# Mutations of an antibody Fv modelled against ribosome-binding factor A

The target was ribosome-binding factor A from Candidatus Stercoripulliclostridium, a member of a bacterial protein family that assists maturation of the small ribosomal subunit.

Target sequence: MKIERVNSEIRKELMELITLEVKDPRVHDCEMLSIMRAETTGDLKYCKVYVSVMGSPDPAGVISGLNAASGYLRNELFARLKIRAVPELIFVLDDSIEYGLKIDRILKELNKDEKK

The site centred on a strand and its adjoining loop, flanked by helices and by further loops bearing acidic residues. The binder was an antibody Fv.

Starting design: VH: EVQLQESGPSLVKPSQTLSLTCSVTGDSVTSRSWSWIRKFPGNKLEYMGYIAKDGSARYHPSLKSRISITRDTSKNQYYLQLNSVTTEDTATYYCARGASSYWGQGTSVTVSS VL: DIVLTQSPATLSVTPGDSVSLSCRASQSVYIYLHWYQQKSHESPRLLIKYAAVRESGIPSRFSGSGSGTDFTLSINSVETEDFGMYFCQQAFTFPATFGGGTKLEIK

Here is the predicted structure of the unmutated complex.
């Protein structure tokens, strides 16, 4: 399986897993959490997962909570992905301002509809 | 639209407990985190703590031994309780939503004999 | 706690001038830096969130830039309603902290 496909599958499956399986209240105490990209090393040992967090009182705590769950999330990925090894997951904040602006537009639209 | 309004005493004696209420309209106290912030004389702002969606609270470390933030979901209100106040707690107290996108009007509290 | 240092403490200008306000963080706060305006007898109002995103309803003469440790709020062509206090806030790690403020006053 090519690295690009591994990254795509990890990104896709992780978003569902974080939503449904991670219990840390810091992770869910936000308005928006998005996986922006996943970068797996060529030897398939590590995957850096870039996360955008909006509307959290503690974005640093969100990242800490995700990394605390990384072993669990890795095991769940193994059950979902048909590859020989699932890389170790390292969650980091994405500092891309372009994605922040896109997410802010989505949040504005949701708040506008909520007030109708 | 979201509105927050603080209420409570304007004068509290040293060593007593300061109790404030934030009344929320236009949003639910369970849908977001809600915070207390105070502004001291001289324009210094301090983030005191917040109550999360699940009802758990987090506090500024310097206040942890004497602060409590709670809520009443049926009244759509959340509360600040600050024990053992001193004159150093004289400030304008604000309630605020989430990452401070909406602020109440503020209520001035003086701690004096 | 993350310390935010705002400069200058006071900025005296004539309406129509353009100004820049500085906020420096003691460590990286990524993009989690917000700017507030507080006029006399009013509550703080959010101007700029996430370093550079203008809040809905805020005039386009306000803009923010920076990431990490160095942040700037710019006001192009100051209007009379802009005079007051300006605070930066980091919301990267709990507890959130505020800068000491910059007073924008009429010359």

All structures and binding effects described here were computed, not measured in a laboratory. Heavy- and light-chain residues carry the prefixes H: and L:, target residues carry none, and numbering is sequential along each chain. Each variant was made from, and compared with, the best design so far, termed the incumbent.

## The light-chain aromatics and their neighbours

For L:tyrosine 32 to asparagine, L:alanine 52 to serine and L:phenylalanine 92 to leucine together, the model expected binding to fall sharply. In the starting design, L:Tyr32 hydrogen-bonded to the Val53 backbone and lay against Pro59 and Leu93. L:Phe92 covered Ala60 and Leu93 and made a backbone hydrogen bond with Ala60, while L:Ala52 only grazed Ile97. The variant could not be placed reliably, so its contacts were unknown, but removing both rings from a nonpolar patch was a plausible cause.

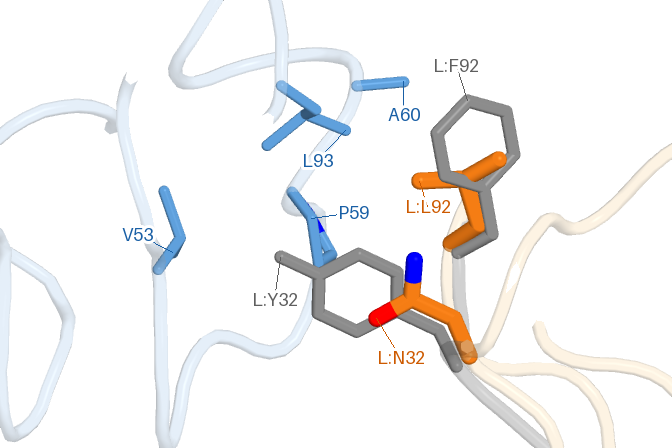
L:phenylalanine 92 to leucine and L:tyrosine 32 to asparagine, overlaid on the incumbent's pose near Val53, Pro59, Ala60 and Leu93, with old side chains in gray, new ones in orange and target residues in blue. The close-ups each come from a single predicted structure, whose polar contacts are dashed; the discussion ignores those that don't recur across predictions.

Applied to the incumbent, H:arginine 58 to leucine, L:tyrosine 30 to serine and L:tyrosine 50 to serine strongly disfavored predicted binding. H:Arg58 had formed a salt bridge with Asp58, and L:Tyr30 had rested on Leu93 and Asp95. L:Tyr50 had contacted Met54 and hydrogen-bonded to the Gly55 backbone. Again the binding mode was uncertain. Leucine lacks the charge and serine the reach needed to preserve those interactions, although the individual costs could not be separated.

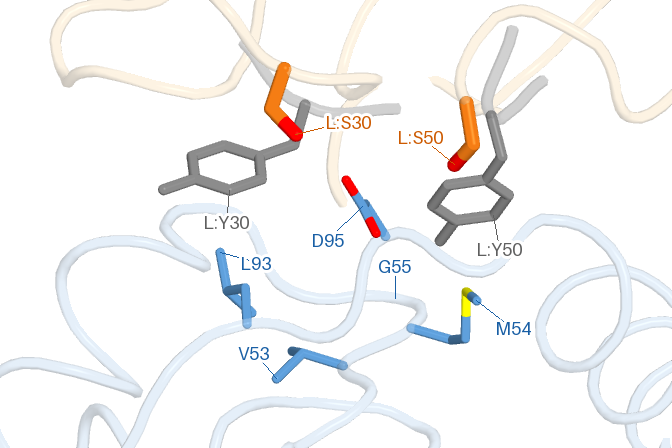
L:tyrosine 50 to serine and L:tyrosine 30 to serine, overlaid on the incumbent's pose beside Met54, Gly55, Leu93 and Asp95.

The variant combining H:arginine 58 to tryptophan, L:isoleucine 31 to tyrosine, L:tyrosine 32 to isoleucine and L:valine 53 to lysine was predicted to bind much less tightly than the incumbent. It too lacked a dependable placement. The mutations removed the charge facing Asp58 and the hydroxyl facing Val53, enlarged a residue that had just reached Asp95, and put a lysine where valine had met Leu101 and Asp104. Any of these might have contributed, and the starting design remained the incumbent.

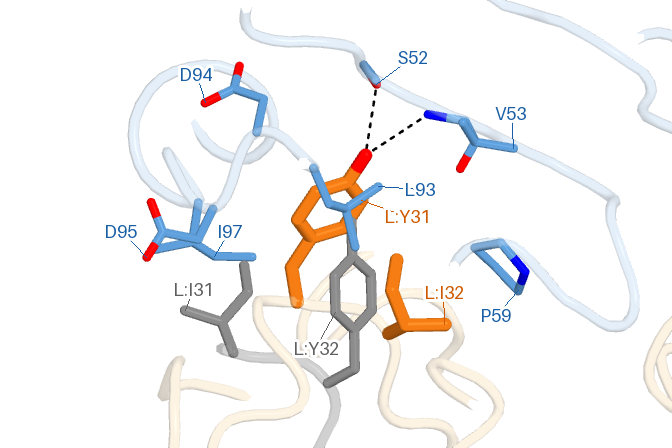
L:isoleucine 31 to tyrosine and L:tyrosine 32 to isoleucine, shown with Val53, Pro59, Leu93, Asp95 and Ile97.

## CDR-L3 and CDR-H3 along the central loop

The binder with L:threonine 93 to serine was a stronger predicted hit and became the incumbent. Both side chains made only glancing contact with Asp58 and Ala60, so the contacts did not explain the gain. Losing the branching methyl group may have eased the local backbone conformation.

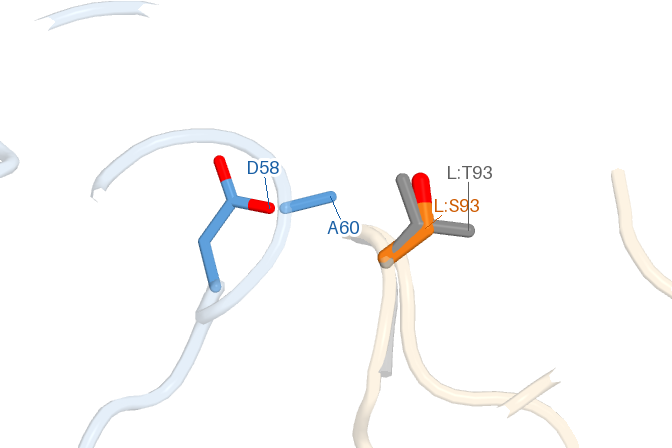
L:threonine 93 to serine beside Asp58 and Ala60.

With H:alanine 99 to glycine, modelled affinity seemed about the same as the incumbent's. Alanine had brushed Ser56, whereas glycine made no persistent contact. The methyl group apparently contributed little, and the mutation was not retained.

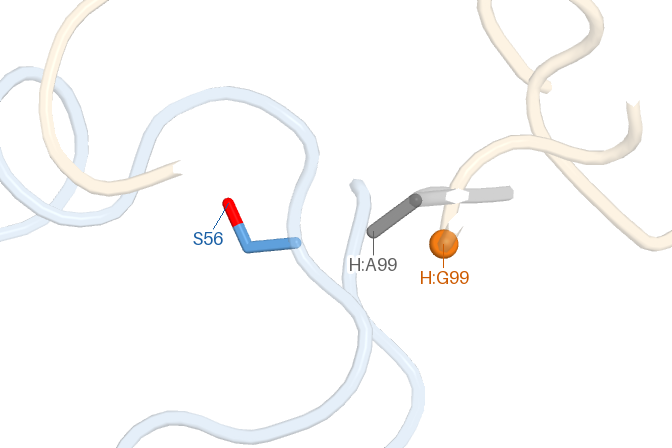
H:alanine 99 to glycine near Ser56.

For L:serine 93 to alanine, the model expected binding to hold. Alanine kept the same marginal contact with Asp58 and Ala60, suggesting that the serine hydroxyl was dispensable. Serine stayed in the incumbent.

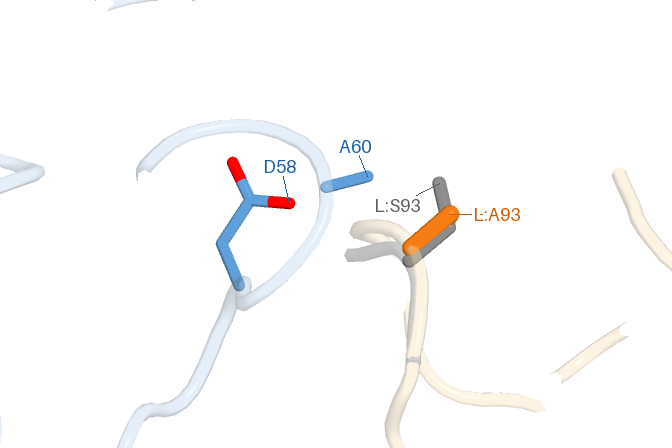
L:serine 93 to alanine beside Asp58 and Ala60.

## CDR-H2 and the light-chain contacts with strand and helix

Introduced together, H:lysine 53 to glutamine, L:tyrosine 30 to glutamine and L:tyrosine 50 to isoleucine heavily disfavored binding in the model and were discarded. H:Lys53 had hydrogen-bonded to the backbone of His28 and Cys30, but glutamine only skimmed that loop. L:Gln30 kept Leu93 and lost Asp95. L:Ile50 contacted Met54 and Gly100 but had no hydroxyl for Gly55. Losing backbone hydrogen bonds from both chains probably contributed.

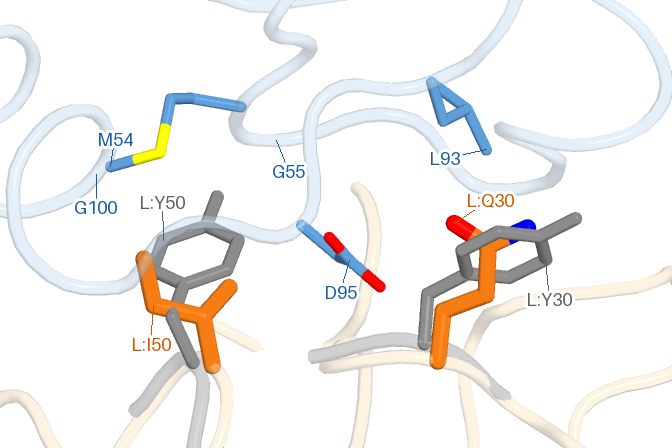
L:tyrosine 50 to isoleucine and L:tyrosine 30 to glutamine, with Met54, Gly55, Leu93, Asp95 and Gly100.

The variant carrying H:arginine 58 to lysine, L:isoleucine 31 to phenylalanine and L:alanine 91 to tryptophan was expected to bind more tightly, and all three mutations passed into the new incumbent. Lysine preserved the Asp58 salt bridge, while L:Trp91 lay only loosely against Ser56, Pro57 and Pro59. Where isoleucine had contacted Asp95, L:Phe31 also reached Tyr99, Gly100 and Ile103. Nearby, L:Lys49 gained contact with Leu107, and L:Tyr50 and L:Val53 with Ile103. A glycine leaves room on a helix face for a flat ring, so broader coverage of this helix was a likely explanation, although the phenylalanine was not tested alone.

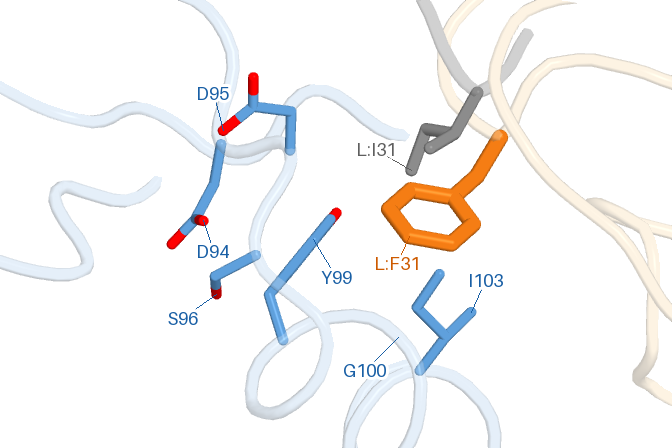
L:isoleucine 31 to phenylalanine, with Asp95, Tyr99, Gly100 and Ile103.

## The heavy-chain loops and the adjoining light-chain surface

The binder with H:glycine 98 to histidine was a comparable predicted hit and was not adopted. Glycine had made no lasting contact, whereas histidine settled against Pro57, and H:Tyr50 gained a hydrogen bond to Asp29. These additions alone brought no clear benefit.

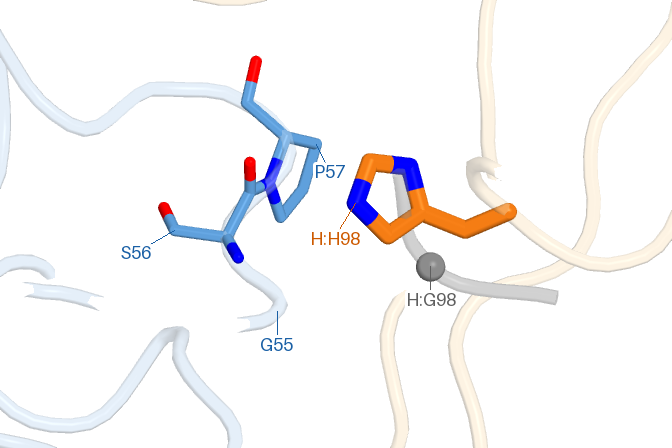
H:glycine 98 to histidine near Gly55, Ser56 and Pro57.

With H:arginine 97 to tyrosine, L:tyrosine 30 to valine, L:tyrosine 50 to tryptophan and L:phenylalanine 92 to tryptophan, computed affinity appeared far lower, and the incumbent stood. H:97 merely exchanged a faint contact with Glu114 for one with Glu31. L:Trp92 kept the phenylalanine's interactions and added Pro59. However, L:Val30 lost Asp95, L:Phe31 lost Gly100, and L:Trp50 covered Met54, Ile103 and Leu107 without hydrogen-bonding to Gly55. Aromatic bulk therefore seemed an inadequate substitute for the tyrosine at L:50, though the other mutations may have shared the cost.

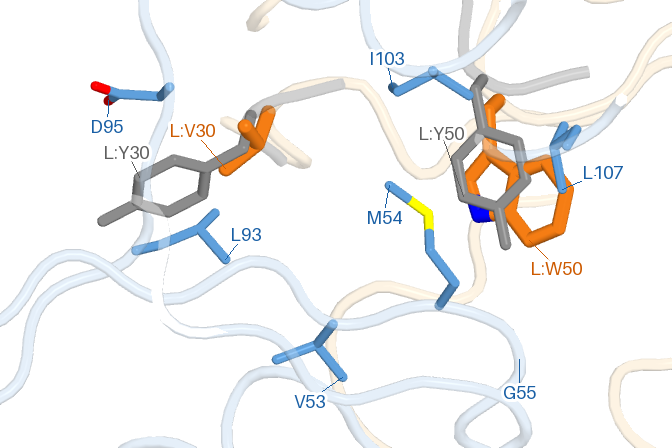
L:tyrosine 50 to tryptophan and L:tyrosine 30 to valine, with Met54, Gly55, Leu93, Asp95, Ile103 and Leu107.

For H:arginine 32 to lysine, H:glycine 98 to histidine, H:serine 101 to glycine and L:tryptophan 91 to alanine, the model expected binding to rise, and this variant became the incumbent. H:Lys32 kept the Glu114 salt bridge but reduced the one with Glu31 to simple contact. H:His98 now lay against both Ser56 and Pro57 and hydrogen-bonded to the Ser56 backbone, while H:Tyr50 again bonded to Asp29. H:101 stayed clear of the target, and the restored L:Ala91 grazed the same residues as tryptophan. Because histidine alone had been neutral, any benefit from it presumably depended on the accompanying mutations, perhaps on space freed at L:91.

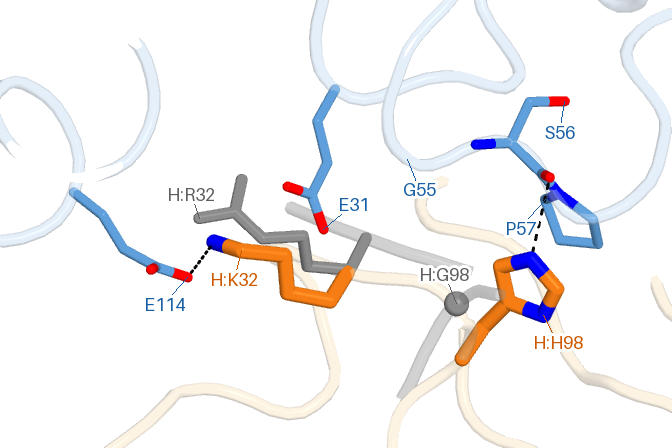
H:arginine 32 to lysine and H:glycine 98 to histidine, with Glu31, Ser56, Pro57 and Glu114.

## The interface rim

Applied to the incumbent, H:aspartate 27 to proline was binding-neutral in the model and was not kept. Neither residue engaged the target consistently. H:Lys32 gained a salt bridge with Glu31, but this made no evident difference.

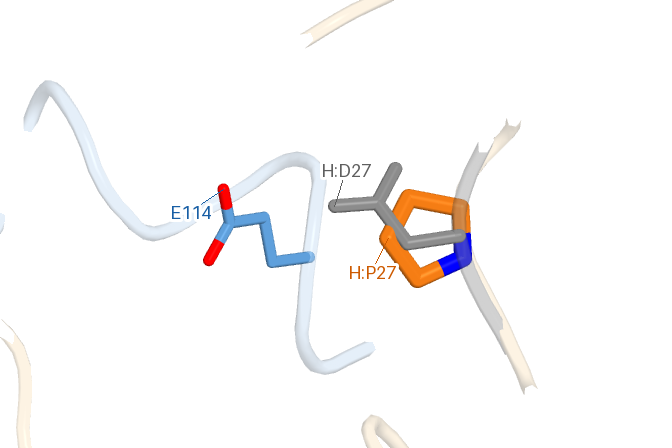
H:aspartate 27 to proline, shown with Glu114.

The L:serine 93 to aspartate variant was predicted to bind about as well as the incumbent, which kept its serine. Aspartate turned a glancing contact with Ala60 into a firmer one but placed a negative charge near Asp58. These effects may have cancelled, or both may have been small.

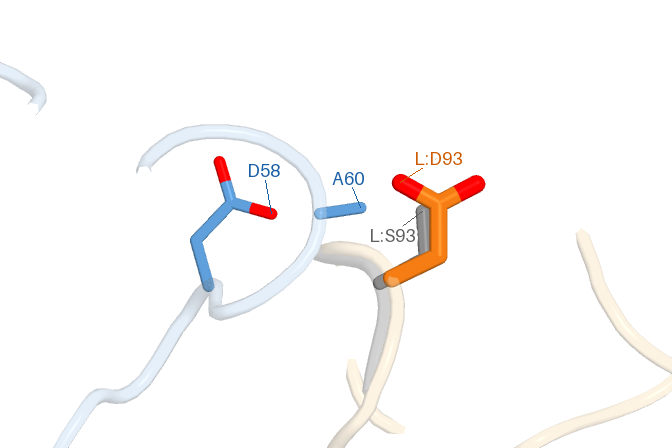
L:serine 93 to aspartate beside Asp58 and Ala60.

## CDR-H1 and the light-chain tyrosines

The binder with H:lysine 32 to asparagine, H:arginine 97 to lysine and L:tyrosine 50 to leucine was a far weaker predicted hit and was set aside. Asparagine hydrogen-bonded to Glu31 but gave up the Glu114 salt bridge, and H:97 had no stable contact before or after. L:Leu50 lost the tyrosine's hold on Met54, Gly55, Ile103 and Leu107. Although L:Phe31 gained Met54, it lost Gly100, and L:Val53 and H:Ser33 parted from Ile103 and Pro57, respectively. The interface appeared to loosen across both chains.

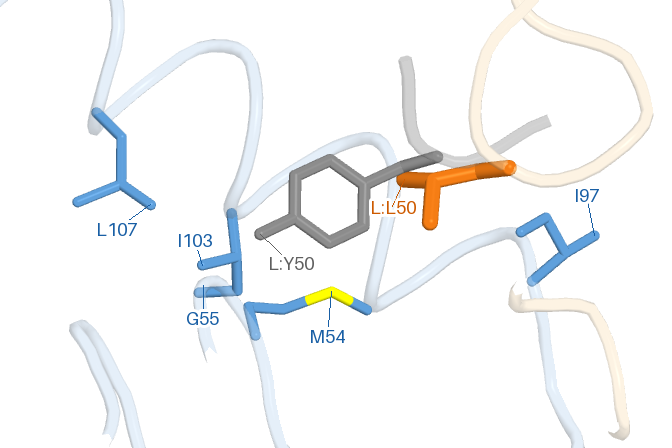
L:tyrosine 50 to leucine, with Met54, Gly55, Ile103 and Leu107.

With L:tyrosine 30 to valine, L:tyrosine 32 to tryptophan and L:phenylalanine 94 to tyrosine, predicted affinity seemed much lower than the incumbent's. Valine lost Leu93 and scarcely reached Asp95. Tryptophan covered Val53, Pro59 and Leu93 but lacked the hydrogen bond to the Val53 backbone, while L:Tyr94 reproduced the phenylalanine's contacts with Asp58. L:Phe92 gained Pro59, but contacts of H:Ser33 with Pro57, L:Phe31 with Gly100 and L:Val53 with Asp104 disappeared. The CDR-L1 mutations were thus the likelier cause, and the incumbent was retained.

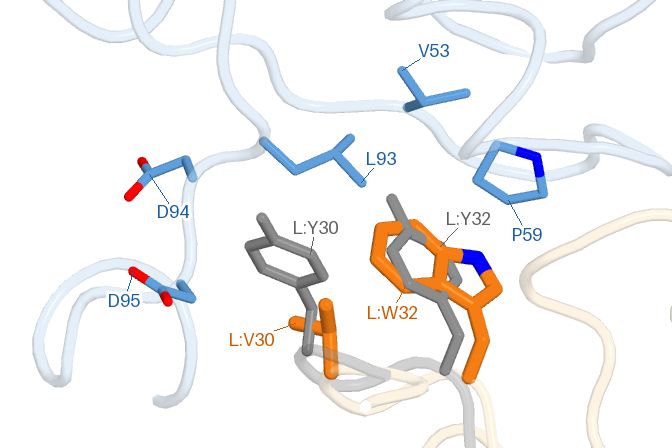
L:tyrosine 32 to tryptophan and L:tyrosine 30 to valine, with Val53, Pro59, Leu93 and Asp95.

## The complete interface

The best design overall was that incumbent, which differed from the start at H:Lys32, H:Lys58, H:His98, H:Gly101, L:Phe31 and L:Ser93. Its interface was modelled with confidence, and its predicted binding was far better than that of the starting design.

Final design: VH: EVQLQESGPSLVKPSQTLSLTCSVTGDSVTSKSWSWIRKFPGNKLEYMGYIAKDGSAKYHPSLKSRISITRDTSKNQYYLQLNSVTTEDTATYYCARHASGYWGQGTSVTVSS VL: DIVLTQSPATLSVTPGDSVSLSCRASQSVYFYLHWYQQKSHESPRLLIKYAAVRESGIPSRFSGSGSGTDFTLSINSVETEDFGMYFCQQAFSFPATFGGGTKLEIK

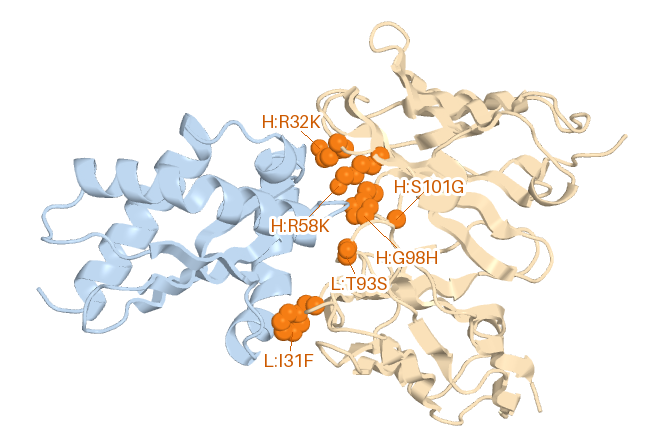
The whole final complex, with the target in pale blue, the binder in pale orange and side chains that differ from the start as orange spheres.

The predictions favored an aromatic light-chain surface that also hydrogen-bonded to the target's backbone. L:Tyr32 paired with Val53 and L:Tyr50 with Gly55, L:Tyr30 spanned Leu93 and Asp95, and L:Phe31 covered the helix around Gly100. L:Phe92 and L:Phe94 added side-chain contact and main-chain hydrogen bonds at Ala60 and Asp58. On the heavy chain, the favored designs kept positive charges at H:32 for Glu114, H:53 for the Cys30 backbone and H:58 for Asp58, with histidine at H:98 against Ser56 and Pro57 in the final combination. H:27, H:99 and L:93 tolerated the substitutions tried, although at L:93 serine was preferred to threonine.

The predictions argued against replacing L:Tyr30, L:Tyr32 or L:Tyr50, even with tryptophan at the latter two, and against neutralizing those heavy-chain charges. Every variant that did so had much weaker predicted binding, but each carried several mutations, so the importance of any single position remained an inference.